# Nanobody substitutions against a PadR domain

The target is a transcription regulator PadR N-terminal domain-containing protein from Bacillota.

Target sequence: MARKRLETLTEQMFYVLLSLREERHGYGIMQAITELTGGRVSVGAGTLYALLERFEKDGLIRRTRTEDNRKYYILMPEGERTLQNEYERIKKQAADMERVLQKEEEL

Starting nanobody, numbered sequentially along the chain: QVQLVESGGGLVQAGGSLRLSCAASGFTFSIQLMYWYRQAPGKEREWVAAIAARSGGAEYADSVKGRFTISRDNAKNTVYLQMNSLKPEDTAVYYCYVVIEKEYWGQGTQVTVSA

All structures and effects here are computed by comparing predicted complexes, and none is measured.

## CDR1 and CDR2

Trial 1 makes Gly56→Ser in the binder's CDR2, which basically pushes predicted binding upward. Glycine has no stable contact, whereas serine rests against target Glu22 and hydrogen-bonds to the backbone of target Glu23. Binder Arg54 and Ser55 give up their hydrogen bonds to Glu22, while binder Ala52 reaches target Ile74 and binder Ala53 forms a backbone hydrogen bond with target Arg21. The gain may come from this resettling of the loop as much as from the new hydroxyl. Ser56 is carried forward.

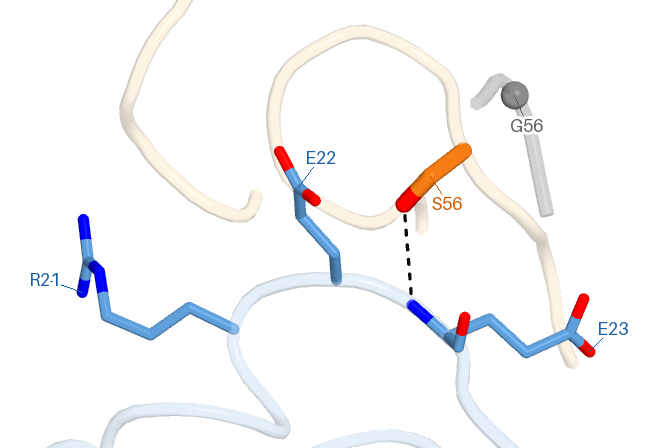
Gly56→Ser near target Arg21, Glu22 and Glu23, with the old side chain gray, the new one orange and the target's residues blue. The close-ups each come from a single predicted structure, whose polar contacts are dashed; the description keeps to bonds found in a majority of the models.

In trial 2, predicted affinity after Tyr35→Ile in CDR1 stands far below that of the best design so far. The tyrosine hydrogen-bonds to the backbone of target Leu75 and lies against target Met76 and Pro77. With isoleucine, the binder cannot be placed reliably. A shorter, branched side chain without a hydroxyl probably cannot replace either the ring's surface or its polar anchor.

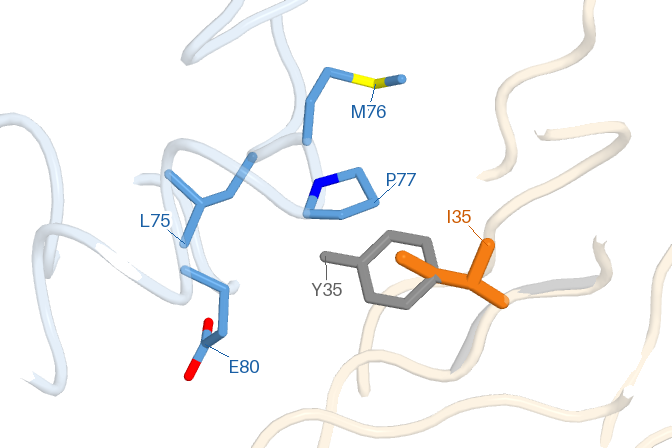
Tyr35→Ile, overlaid on the earlier pose, with target Leu75, Met76, Pro77 and Glu80.

Trial 3 enters Ile31→Thr in CDR1 and Ala53→Pro in CDR2, and relative to the best design so far, predicted binding deteriorates. Both positions lose their backbone hydrogen bonds to target Arg21. Thr31 only grazes that residue, and Pro53 sits against target Glu22 instead. Binder Ser56 also loses its hold on target Glu22 and Glu23. Proline has no backbone NH and restricts loop shape, but the two effects are not separated here.

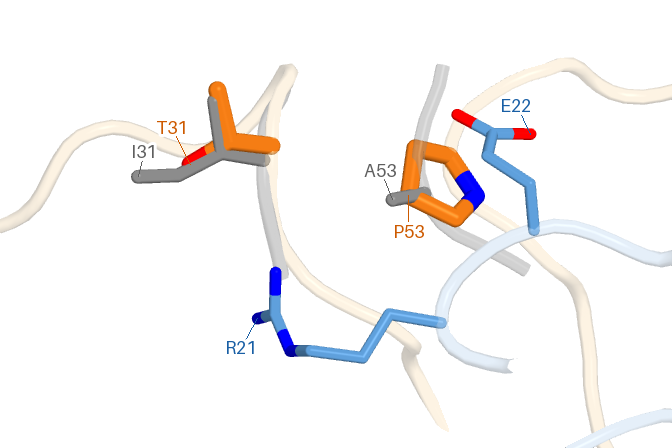
Ala53→Pro and Ile31→Thr with target Arg21 and Glu22.

With trial 4's Ser56→Gln in CDR2 and Ile100→Asn in CDR3, the binder's modelled affinity for the target falls. Gln56 drops the hydrogen bond to target Glu23, and the contacts gained by binder Ala52 and Ala53 in trial 1 disappear. Asn100 loses isoleucine's faint contact with target Gln84. Either substitution could be responsible.

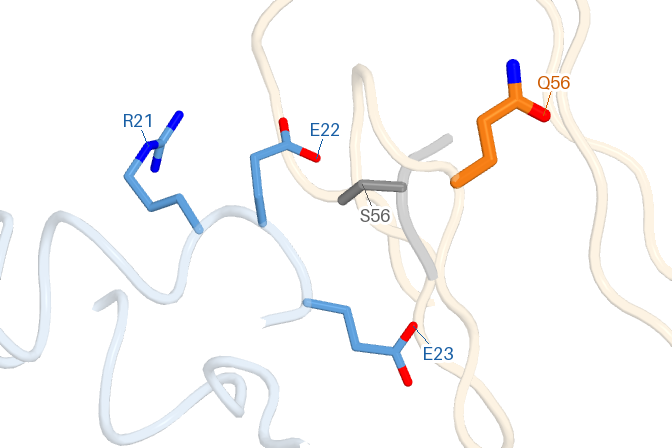
Ser56→Gln with target Arg21, Glu22 and Glu23.

## The far end of CDR2, and CDR1

The likely effect of trial 5, Ile31→Thr with Glu59→Asp in CDR2, is that binding gets neither stronger nor weaker. Thr31 keeps the backbone hydrogen bond to target Arg21, an interaction that needs no particular side chain. Asp59, though shorter than glutamate, still meets target Arg62 and Thr64 and keeps the salt bridge to Arg62. This makes threonine alone a less likely explanation for trial 3. Neither substitution is kept.

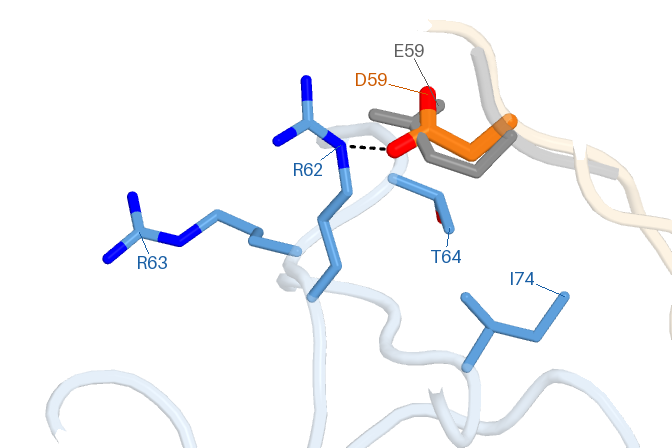
Glu59→Asp with target Arg62, Arg63, Thr64 and Ile74.

Trial 6 combines Tyr35→Asp, Gly57→Pro and Glu59→Pro, and pushes predicted binding sharply downward. No dependable complex emerges. The variant removes the ring that covers target Met76 and Pro77, removes an acid paired with target Arg62, and stiffens CDR2 where glycine skims target Glu23 and Ile74. Losing the tyrosine may be enough, given trial 2.

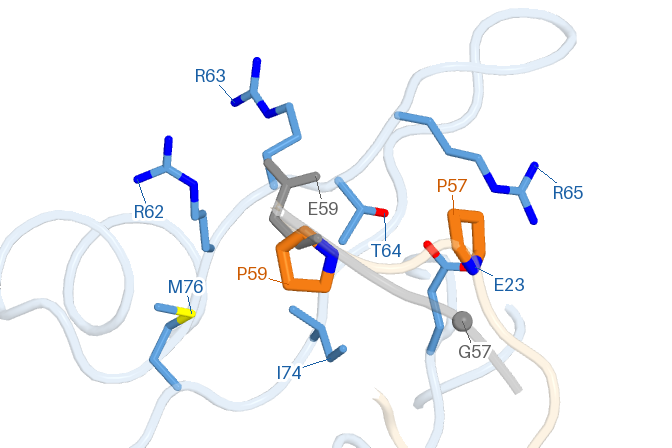
Glu59→Pro and Gly57→Pro, overlaid on the earlier pose, with target Glu23, Arg62, Arg63, Thr64, Arg65, Ile74 and Met76.

In trial 7, expected affinity after Ile31→Thr and Tyr35→Ile stands far below that of the best design so far. The binder's position is again uncertain. Thr31 is tolerated in trial 5, while Ile35 alone produces a similar loss, which points to the missing tyrosine contacts with target Leu75, Met76 and Pro77.

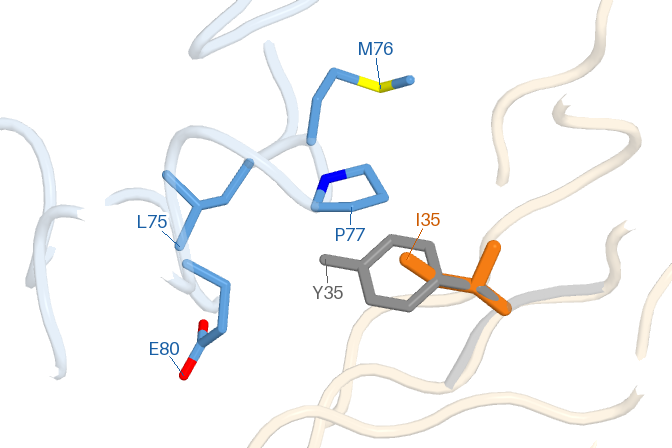
Tyr35→Ile, superposed on the earlier pose, with target Leu75, Met76, Pro77 and Glu80.

Trial 8 brings Ala53→Pro, Gly57→Tyr and Glu59→Asp into CDR2, and predicted binding deteriorates greatly. The model settles on no trustworthy arrangement, so new contacts cannot be read. Asp59 preserves its interactions in trial 5, leaving the other two more suspect. A large ring replacing glycine beside target Glu23 and Ile74 may crowd the loop or disfavor its backbone shape.

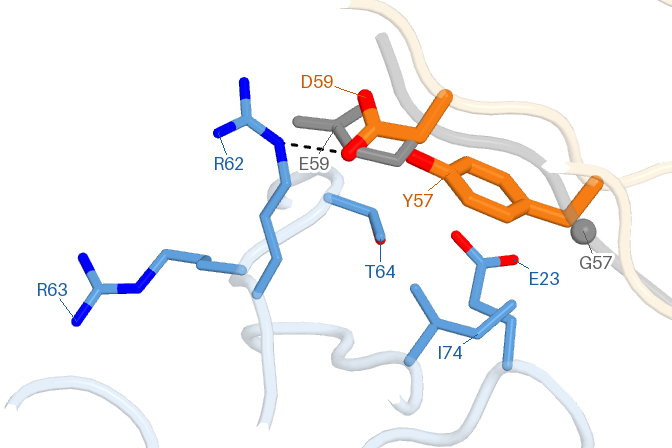
Glu59→Asp and Gly57→Tyr with target Glu23, Arg62, Arg63, Thr64 and Ile74.

## Around target Glu22 and Gln84

With trial 9's Ala52→Thr in CDR2 and Glu101→Gly in CDR3, predicted affinity rises. Thr52 retains alanine's contacts with target Glu22 and Ile74. Glu101 only brushes target Glu88, a like charge, whereas Gly101 hydrogen-bonds through its backbone to target Gln84, which binder Val99 now touches too. Binder Trp47 reaches target Pro77, although binder Leu33, Ala53 and Arg54 lose contacts. Removing the acid and loosening the backbone may let CDR3 approach the target's helix, but neither substitution is tested alone. Both are carried forward.

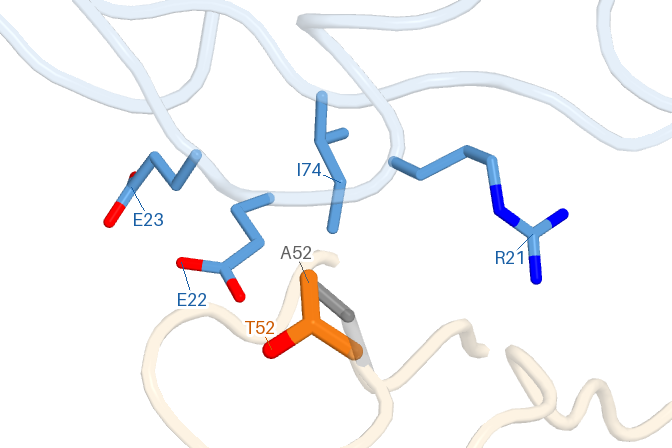
Ala52→Thr with target Arg21, Glu22, Glu23 and Ile74.

The likely effect of trial 10, Leu33→Met in CDR1 with Ala53→Pro and Arg54→Ser in CDR2, is that binding gets stronger. Flexible Met33 keeps contact with target Arg21 and recovers the contact with target Leu75 lost in trial 9. Pro53 leans on target Glu22, and Ser54 hydrogen-bonds to it through both backbone and side chain, where arginine makes only a glancing contact. Binder Thr52 also gains a hydrogen bond to Glu22, and binder Ser56 one to the target's Glu23 backbone.

Short hydroxyl side chains seem to suit this acidic loop. Proline may be acceptable now because Ala53 has no steady contact left to lose, unlike in trials 3 and 8. All three substitutions are kept, with the credit shared.

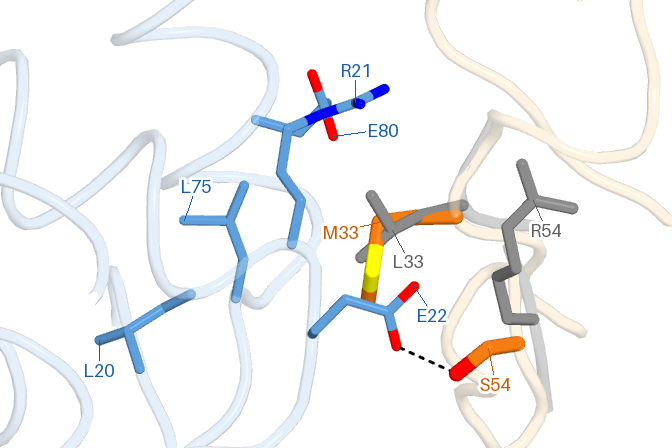
Leu33→Met and Arg54→Ser with target Leu20, Arg21, Glu22, Leu75 and Glu80.

## CDR3 and the facing CDR1 and CDR2 loops

Trial 11, Tyr97→Trp in CDR3, basically leaves predicted binding where it is. Tyrosine's hydrogen bond to target Arg81 gives way to contact between the larger ring and target Pro77 and Arg81, while binder Val99 loses touch with Arg81. The exchanges appear to cancel, and Tyr97 stays.

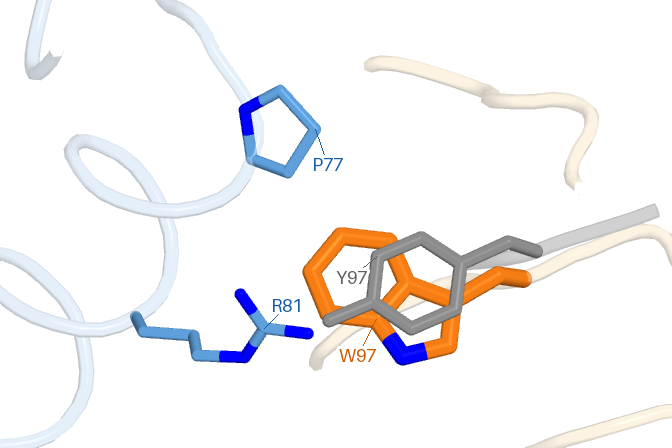
Tyr97→Trp with target Pro77 and Arg81.

In trial 12, modelled affinity after Pro53→Leu, Glu59→Asp and Ile100→Leu stands below that of the best design so far. Leu53 touches target Arg21 as well as Glu22, but binder Ser56 loses its hydrogen bond to target Glu23. Asp59 keeps the salt bridge to target Arg62, and Leu100 remains marginal at target Gln84. Losing proline's rigidity might matter, though the contacts offer no clear explanation.

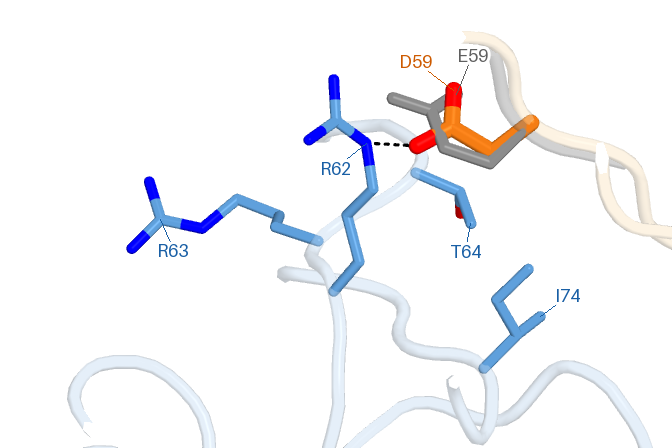
Glu59→Asp beside target Arg62, Arg63, Thr64 and Ile74.

Trial 13 enters Ile31→Phe, Ser56→Met and Gly57→Pro, and predicted binding deteriorates severely. Phe31 preserves the backbone hydrogen bond to target Arg21. Met56 loses serine's hydrogen bonds to target Glu22 and Glu23, and Pro57 loses glycine's light contact with Glu23. This stretch of CDR2 seems to disengage, possibly because proline cannot adopt the shape glycine allows.

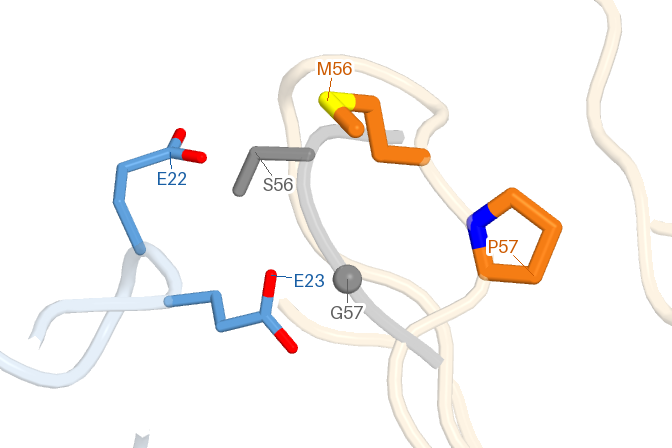
Ser56→Met and Gly57→Pro with target Glu22 and Glu23.

With trial 14's Met33→Asp and Ser56→Tyr, expected affinity falls steeply. No reliable binding geometry is found. Aspartate puts a short, charged group where methionine lies against target Arg21 and Leu75, and tyrosine puts a bulky ring where serine bonds to target Glu22 and Glu23. This trial alone cannot distinguish them.

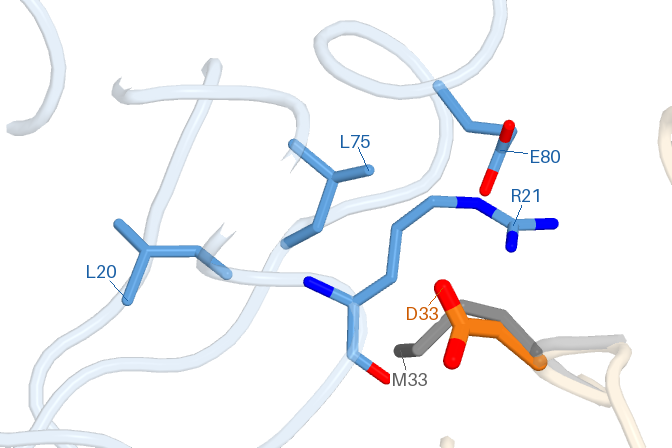
Met33→Asp, overlaid on the earlier pose, with target Leu20, Arg21, Leu75 and Glu80.

The likely effect of trial 15, Ile100→Leu and Glu103→Asp in CDR3, is that binding gets weaker. Glu103 lies along target Arg81 and forms a salt bridge with it, while Asp103 hardly reaches it. Position 100 stays peripheral to target Gln84. The shortened acid is the plausible cause, although Leu100 also appears in trial 12 and cannot be cleared.

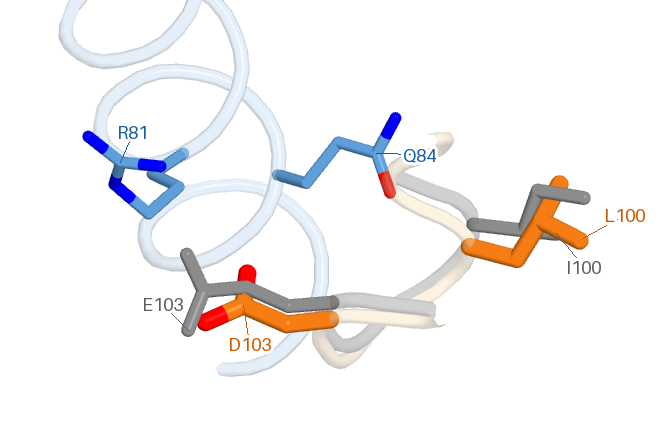
Glu103→Asp and Ile100→Leu with target Arg81 and Gln84.

Trial 16 makes Ser56→Tyr alone, which basically moves predicted binding nowhere. Tyr56 gives up the hydrogen bonds to target Glu22 and Glu23 and only skims Glu23. The contacts do not explain this tolerance, but it suggests that those bonds are dispensable in this design and that Asp33 drives the loss in trial 14. Ser56 stays.

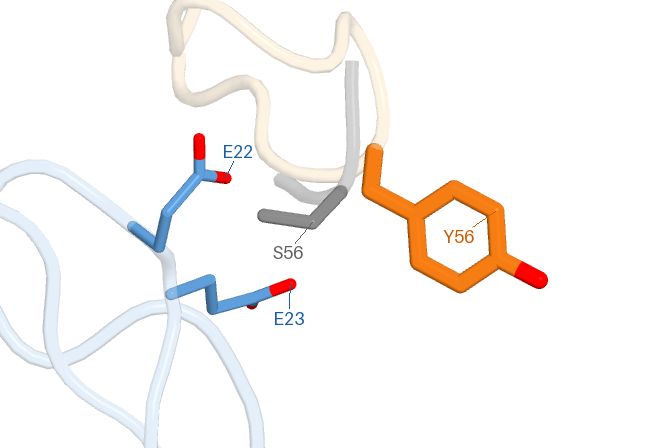
Ser56→Tyr with target Glu22 and Glu23.

## The whole interface

The best design overall is that of trial 10, carrying Leu33→Met, Ala52→Thr, Ala53→Pro, Arg54→Ser, Gly56→Ser and Glu101→Gly. It is predicted to bind far better than the start, with a confidently modelled interface.

Final sequence: QVQLVESGGGLVQAGGSLRLSCAASGFTFSIQMMYWYRQAPGKEREWVAAITPSSSGAEYADSVKGRFTISRDNAKNTVYLQMNSLKPEDTAVYYCYVVIGKEYWGQGTQVTVSA

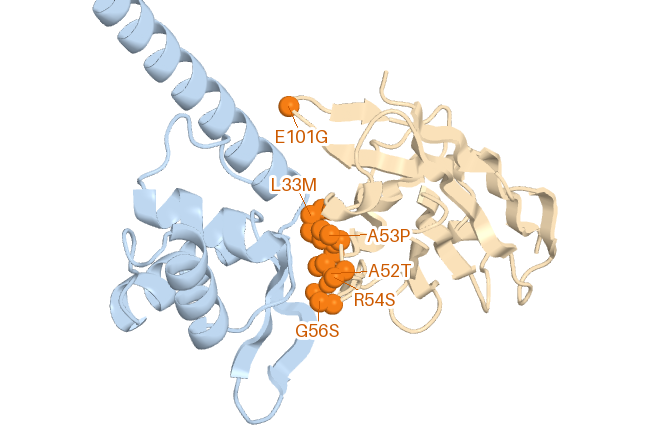
The final complex, with the target pale blue, the binder pale orange and side chains that differ from the start as orange spheres.

The predictions favor a tyrosine at binder position 35, bonded to the target's Leu75 backbone and covering its Met76 and Pro77, flanked by the binder's Tyr37 and Trp47. They also favor a nonpolar residue such as methionine at 33, against target Arg21 and Leu75. Isoleucine at 35 is the clearest thing to avoid, and aspartate at 33 or 35 looks similarly unfavorable.

Around target Glu22, the favored CDR2 combines Thr52, Pro53, Ser54 and Ser56, though position 56 also accepts tyrosine. Gly57 is best left alone, since every variant replacing it, always alongside other substitutions, is predicted to bind far worse.

The target's arginines are best met with acids. Glutamate or aspartate at binder position 59 serves Arg62, while Arg81 appears to need glutamate's reach at 103 and accepts tyrosine or tryptophan at 97. Near target Gln84, the predictions favor the binder's Val99 and Gly101, whose backbones hydrogen-bond to it, and give no reason to replace Ile100.